User: The target is a histidine kinase from Thermoproteaceae, possibly a single domain: MKIGVIARRPPVTAPYNISIREAASIMAKKRIGLLVLVKEGRLFGVVSERDIIRAVAQGISPEEPASLIATRGVVTIEADEDVVKAAKLMREHGVRHLVVTKGGELYGVVSVRDIVNEVLQLKQAVEGGALDEIAPPAD

The starting minibinder is: SDDDDLDLEQLDEDRFRFTFVDNRGRRRSAILDLRRSSDELILLIIEYLKDIGSERARRKAEELLRAYERHRRRRRRQ

Predicted starting complex, target first:
Amino acid sequence: MKIGVIARRPPVTAPYNISIREAASIMAKKRIGLLVLVKEGRLFGVVSERDIIRAVAQGISPEEPASLIATRGVVTIEADEDVVKAAKLMREHGVRHLVVTKGGELYGVVSVRDIVNEVLQLKQAVEGGALDEIAPPAD
Amino acid sequence: SDDDDLDLEQLDEDRFRFTFVDNRGRRRSAILDLRRSSDELILLIIEYLKDIGSERARRKAEELLRAYERHRRRRRRQ
Repeated sequence: MKIGVIARRPPVTAPYNISIREAASIMAKKRIGLLVLVKEGRLFGVVSERDIIRAVAQGISPEEPASLIATRGVVTIEADEDVVKAAKLMREHGVRHLVVTKGGELYGVVSVRDIVNEVLQLKQAVEGGALDEIAPPAD
Repeated sequence: SDDDDLDLEQLDEDRFRFTFVDNRGRRRSAILDLRRSSDELILLIIEYLKDIGSERARRKAEELLRAYERHRRRRRRQ
């Protein structure tokens, strides 16, 4: 199963130099847990809800740039890659989202919840929509 | 919520039934077979259950983790 099929599209993006307040406002309005920051059309970094909460706890002014609190080493995955690789990357890097790229260009975002929900729904569909209620086999 | 709509029942040493409610409100289930699933997906499901944060979801995560660990030991021994 290719990760590009699961990715949420289009990605919600903002210029890297918006304020933390503006970033939080976009995330609240769009009901998203991750905002992608771009600079000159390129991926700059990401801001999570946890980054916002941490900034508030540290007393950082919401008027400071979102780039100040962004994660710059963004973990990405190509849309043609398999969900197993996505799961591996999330575990290896300790991240709950990946930025999805297609031909190196920003394509979408995928979360742990997105992967788990889609895997479970696909297993249901492959098994014929009716649950395989397995009677104990007579071995 | 995810906690109320999700159930996990162990069927045997290697198989679990997940029951969940889909986006249309239908009650659905699927079989997670540890022999047919990658380690990465099994571990991701365990992490997802822990992230829900309820006591019930944590107990289900522990059940799956114990079964996964036993499965890995059998695989390595064979």

Expert: All structures and binding effects here are computed predictions, untested by experiment.

User: Is this binder improved by F18M/L44W?

Expert: It appears not; predicted binding worsens. Binder F18, on strand 2, originally rests against target L120, and L44, on helix 1, against target A87, V112 and I115. The mutant cannot be placed reliably, so its contacts are unknown. Tryptophan may be too bulky, but either substitution could be responsible. The starting design remains the baseline.

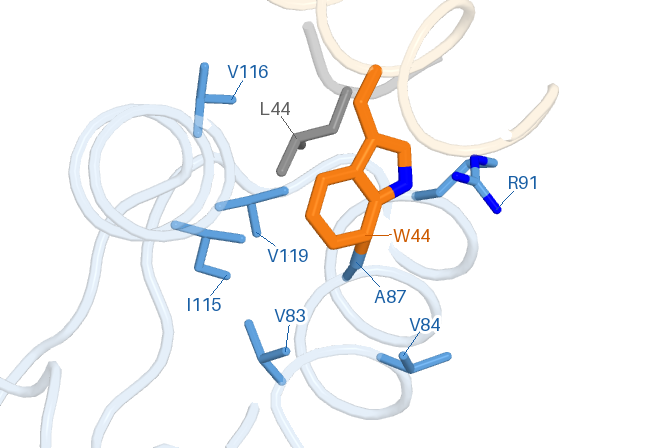
L44W is shown with the old side chain gray, the new one orange and target residues, including A87, I115 and V116, blue. In every panel, a dashed line is a polar contact in that particular model; some don't hold up in repeat predictions, and the text doesn't count them.

User: Is F20M/L41F expected to keep, gain or lose binding?

Expert: It is likely to keep it, and the baseline stands. On strand 2, binder M20 trades phenylalanine's contacts with target L120 and Q121 for R113, V116 and N117. On helix 1, binder F41 keeps target V119 but swaps V84 for V116. Binder D51 gains a salt bridge to target R50, while binder I45 loses target V116. These changes may cancel out.

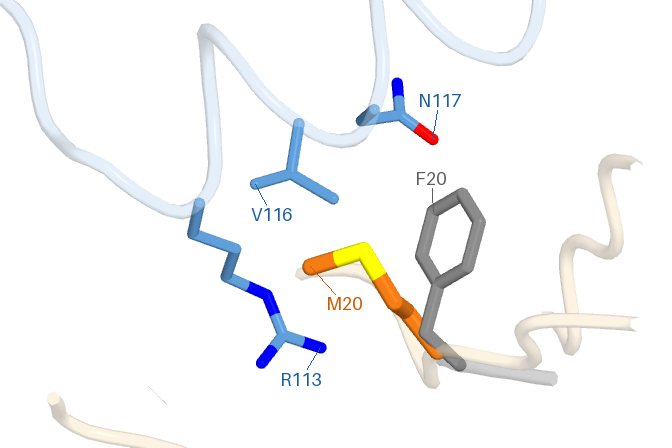
F20M is shown near target R113, V116 and N117, with the old binder overlaid on the new pose.

User: Consider R36E. Does it raise, lower or preserve binding?

Expert: It raises predicted binding and enters the baseline. Binder R36, in a loop, has no stable target contact, whereas E36 grazes target K123. A negative charge plausibly suits that lysine better than a positive one.

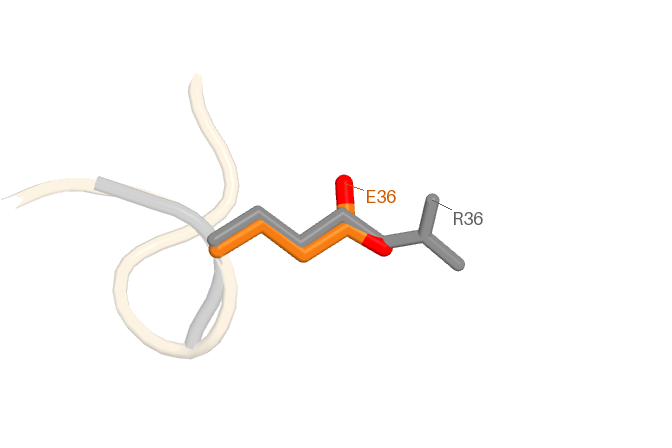
R36E is shown with the old binder overlaid on the new pose and no target residue close enough to draw.

User: Does R17K/F18Q bind more tightly than the baseline?

Expert: No; predicted binding is far weaker, so the pair is dropped. On strand 2, neither residue at binder position 17 steadily contacts the target. Binder Q18 still meets target L120, but a polar amide is probably a poor replacement for a ring against leucine. A new contact between binder R28 and target L131 does not compensate.

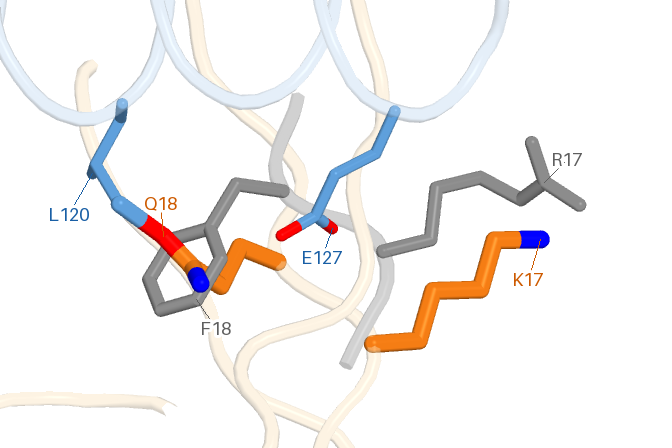
R17K/F18Q is shown with target L120 and E127.

User: Is the binder improved by V21I?

Expert: It appears not; predicted binding hardly changes, so V21 stays. This binder residue on strand 2 brushes target R113 and N117, and isoleucine brushes only N117. The extra carbon seems to find nothing to fill.

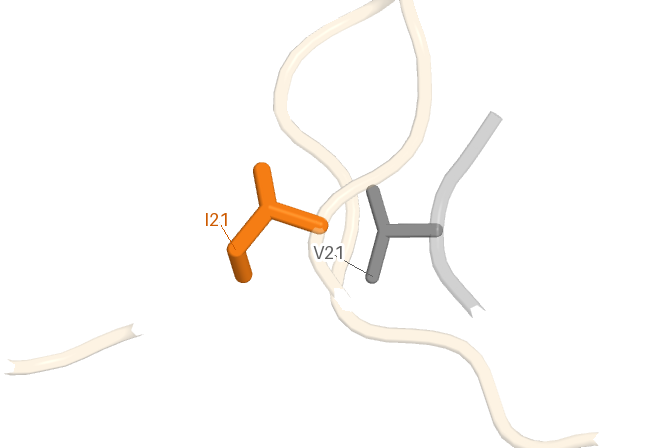
V21I is shown with no target residue close enough to draw.

User: Should I expect S29T to keep, gain or lose binding?

Expert: It is likely to gain, and it joins the baseline. Binder S29, on strand 3, lightly touches target Q124, while T29 also skims A125 and G129. Threonine's preference for strands may help, since such faint contacts explain little.

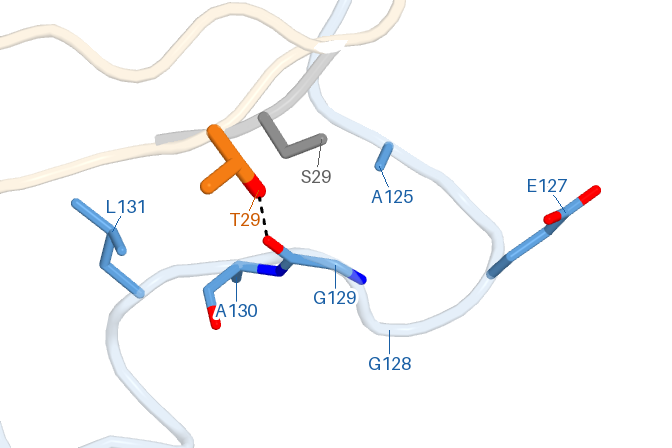
S29T is shown with target A125 and E127 through L131.

User: Consider E63T. Does it raise, lower or preserve binding?

Expert: It preserves predicted binding and is not adopted. Binder position 63, on helix 2, has no lasting target contact with either side chain.

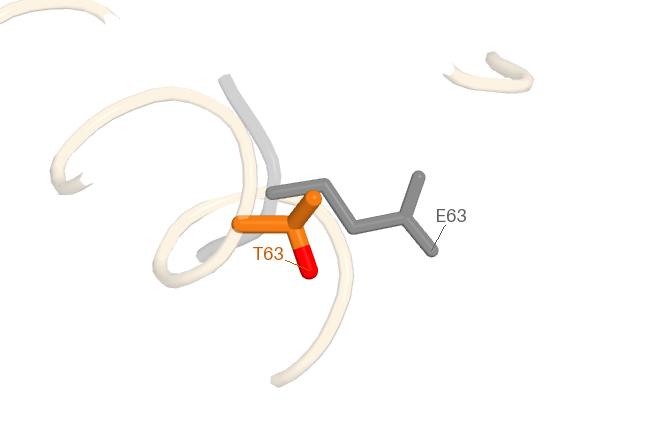
E63T is shown with no target residue within drawing range.

User: Does the F20L mutant bind more tightly than the baseline?

Expert: No; modelled binding is far weaker, so F20 stays. Binder F20 lies against target L120 and Q121, whereas leucine meets N117 and L120. Binder L32 also loses target K123. Methionine is tolerated here alongside L41F, so the trouble may be leucine's shorter, branched shape more than the missing ring.

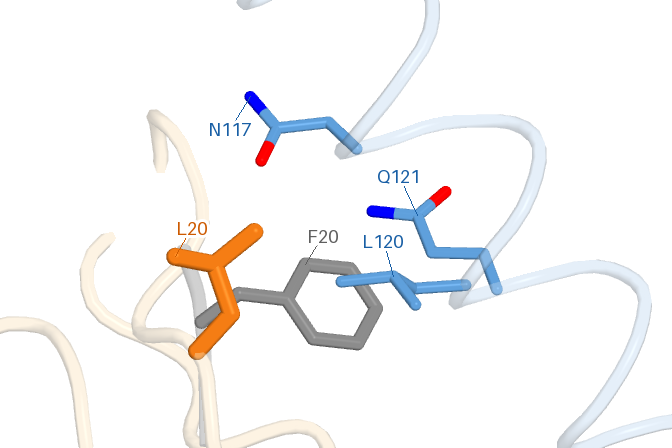
F20L is shown with target N117, L120 and Q121.

User: Is the binder improved by D2V/I45L?

Expert: It appears not; predicted binding worsens sharply, and neither is kept. Valine removes the salt bridge from binder loop residue D2 to target R113. On helix 1, binder L45 touches target V116 as isoleucine does, but branches differently. The lost charge, the altered fit or both could matter.

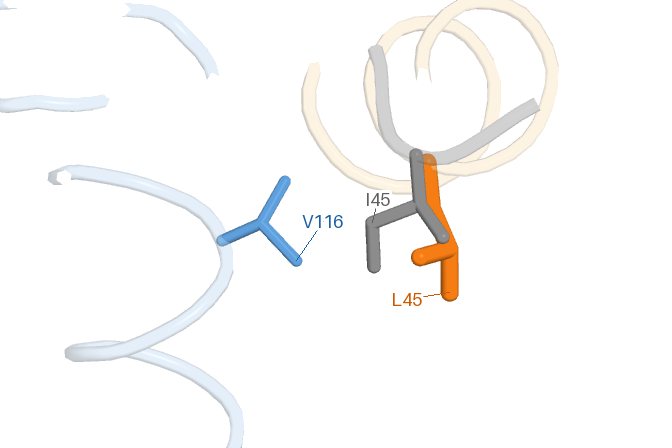
I45L is shown with target V116.

User: Is L41P/Y48H expected to keep, gain or lose binding?

Expert: It is likely to lose binding, so the baseline stands. Binder P41 retains target V119 but loses V84, and proline may disturb helix 1. On the same helix, binder H48 retains target V112 and V116 but gives up tyrosine's packing and hydrogen bond with R113. The two effects cannot be separated.

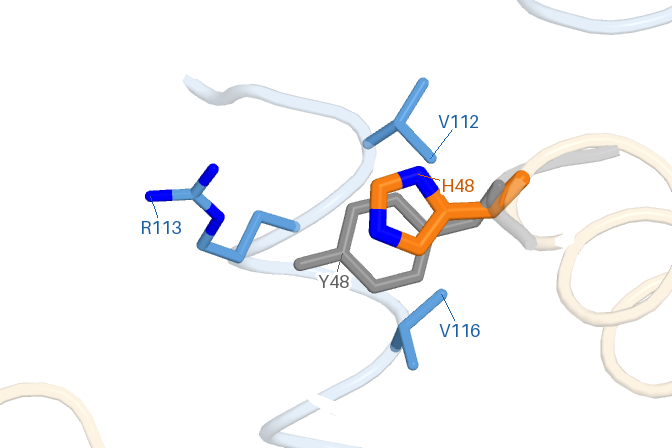
Y48H is shown with target V112, R113 and V116.

User: Consider F18L/I45L. Does it raise, lower or preserve binding?

Expert: It lowers predicted binding greatly and is discarded. Binder L18 still meets target L120, with a smaller side chain, while position 45 goes from packing against target V116 to grazing it. Both mutants containing I45L fare badly, as do all those replacing F18. Shape may therefore matter as well as hydrophobicity, though neither position is changed alone.

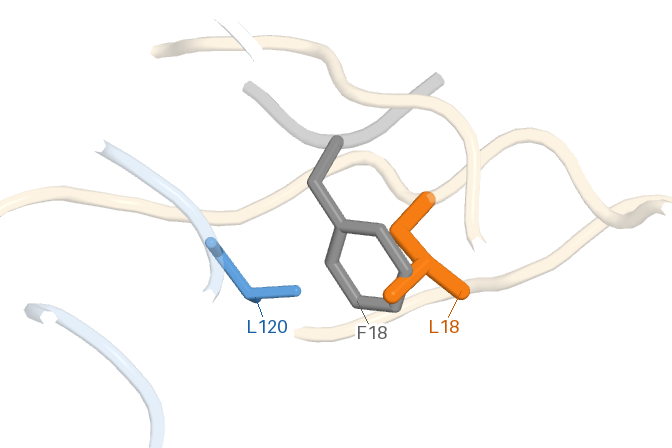
F18L is shown with target L120.

User: Does R28K bind more tightly than the baseline?

Expert: No; predicted binding is weaker, so R28 stays. This binder arginine on strand 3 leans on target Q124, which lysine hardly reaches. The charge is unchanged, suggesting that arginine's length and flat tip matter.

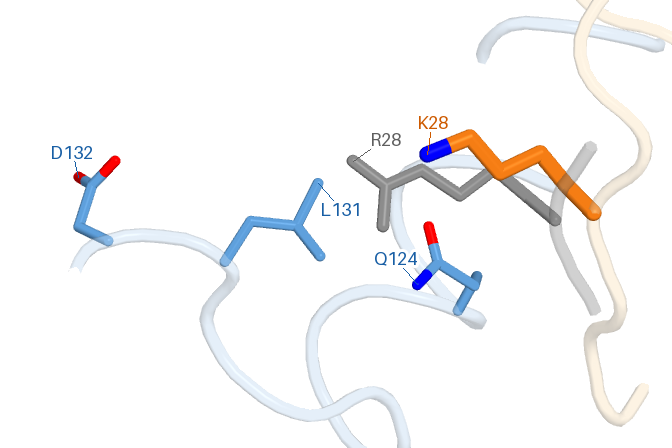
R28K is shown with target Q124, L131 and D132.

User: Is the binder improved by D2E/D51R?

Expert: It appears not; computed binding worsens, and both aspartates stay. Despite keeping its charge, binder E2 loses the salt bridge to target R113. On helix 1, binder R51 still touches target R96, but replaces a salt bridge with a positive charge near target R50 and R96. Repulsion probably contributes.

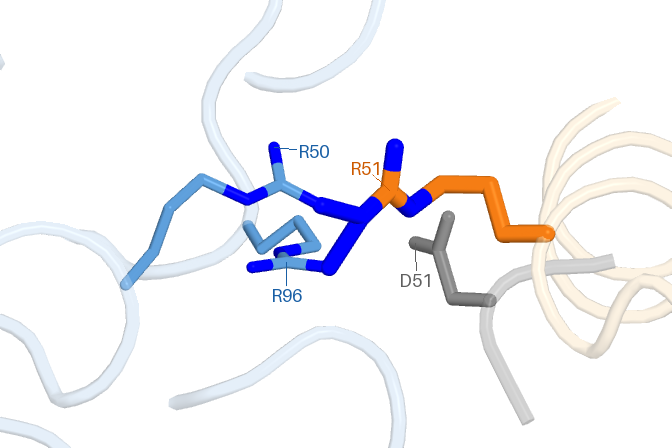
D51R is shown with target R50 and R96.

User: Should I expect F20Y/S37V to keep, gain or lose binding?

Expert: It is likely to gain a great deal, and both substitutions enter the baseline. Binder Y20 keeps the ring against target L120 and adds hydrogen bonds to target Q124 and the backbone of Q121. Binder loop position 37 only grazes target K123 before and after. Elsewhere, binder E36 forms a salt bridge with K123 as binder L32 loses that contact, and binder L41 picks up target V83. Tyrosine's hydroxyl is a plausible cause, but S37V may share the credit.

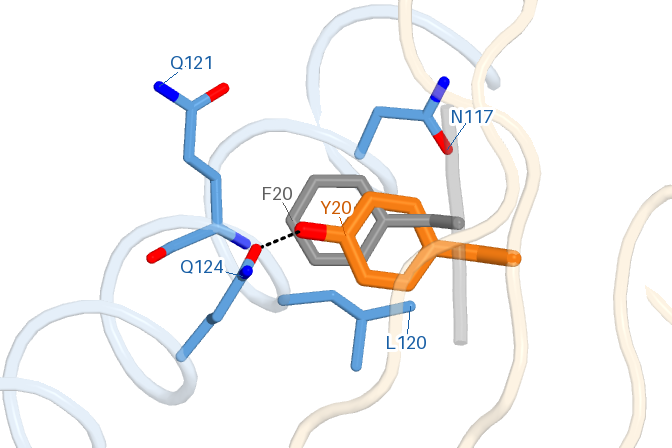
F20Y is shown with target N117, L120, Q121 and Q124.

User: Consider R70E. Does it raise, lower or preserve binding?

Expert: It preserves modelled binding and is not carried forward. Binder position 70, on helix 2, has no steady target partner with either charge.

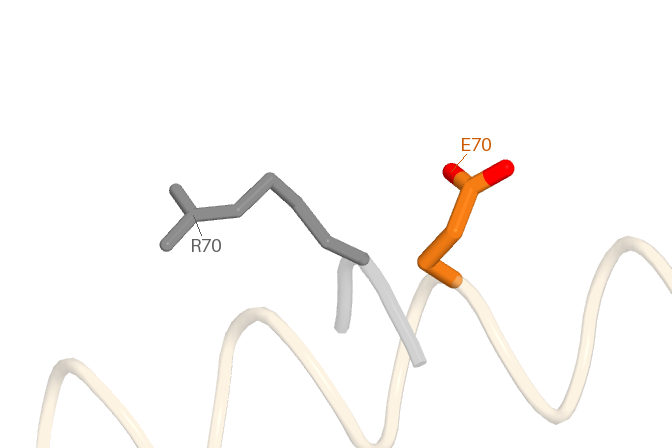
R70E is shown with no target residue near enough to draw.

User: Does R26K bind more tightly than the baseline?

Expert: No, predicted binding is essentially unchanged, so R26 stays. Neither side chain at this binder position on strand 3 engages the target consistently.

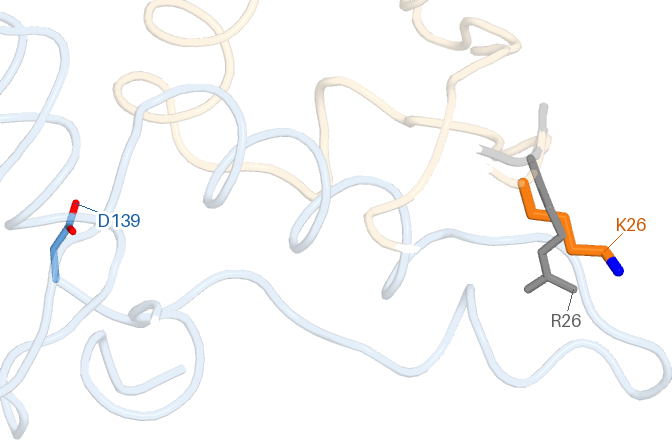
R26K is shown with target D139.

User: Is the binder improved by D5P/E47D?

Expert: It appears so; predicted binding strengthens, and both are kept. Proline removes the salt bridge from binder loop residue D5 to target R113. On helix 1, binder E47 has no steady contact in the baseline, although it pairs with target R91 in the starting design. D47 restores that bridge, while binder E40 loses its own to R91. The shorter acid may be better placed, but the contacts do not fully explain the gain, and neither substitution is isolated.

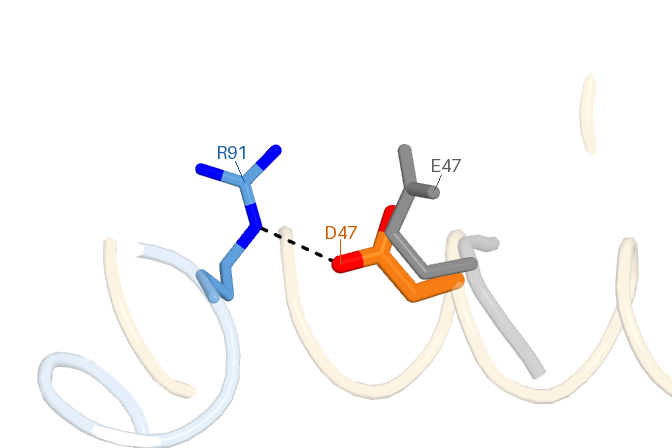
E47D is shown with target R91.

User: Which design is best overall?

Expert: The D5P/F20Y/S29T/R36E/S37V/E47D mutant, which has a confidently modelled interface and is predicted to bind far better than the start.

Its sequence is: SDDDPLDLEQLDEDRFRFTYVDNRGRRRTAILDLREVSDELILLIIDYLKDIGSERARRKAEELLRAYERHRRRRRRQ

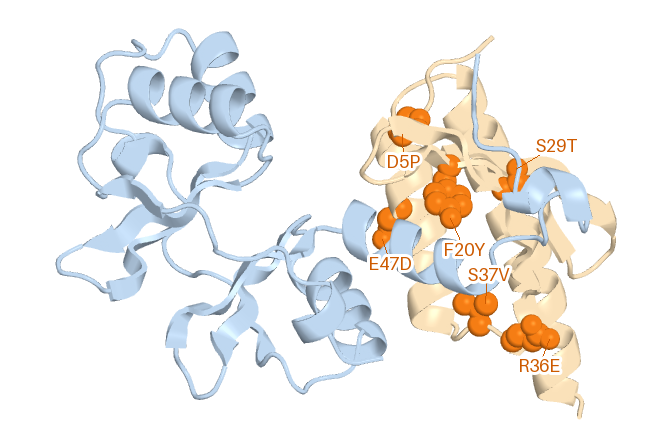
The final complex is shown with the target pale blue, the binder pale orange and side chains that differ from the start as orange spheres.

User: What does this target want from a binder?

Expert: The predictions favor a closely fitted hydrophobic face on binder helix 1: L41 against target V83, V84 and V119; L44 against target A87, M90, V112 and I115; I45 against target V116; and Y48 against target V112, R113 and V116. They also favor aromatic binder residues at 18 and 20, against target L120. Tyrosine at 20 does best, in company with S37V, although in the final model it rests on target N117 and L120 without its earlier hydrogen bonds. The backbone of binder V21 hydrogen-bonds to target R113 and N117, and on binder strand 3, arginine is preferred at 28 and threonine at 29.

Around that core, the predictions favor binder acids facing the target's positive charges: E36 with K123, D47 with R91, and D51 with R50 and R96. They argue against leucine at binder position 20, lysine at 28 and arginine at 36. On evidence from paired substitutions only, they also discourage replacing binder D2 or F18, and introducing proline at 41, tryptophan at 44, leucine at 45, histidine at 48 or arginine at 51.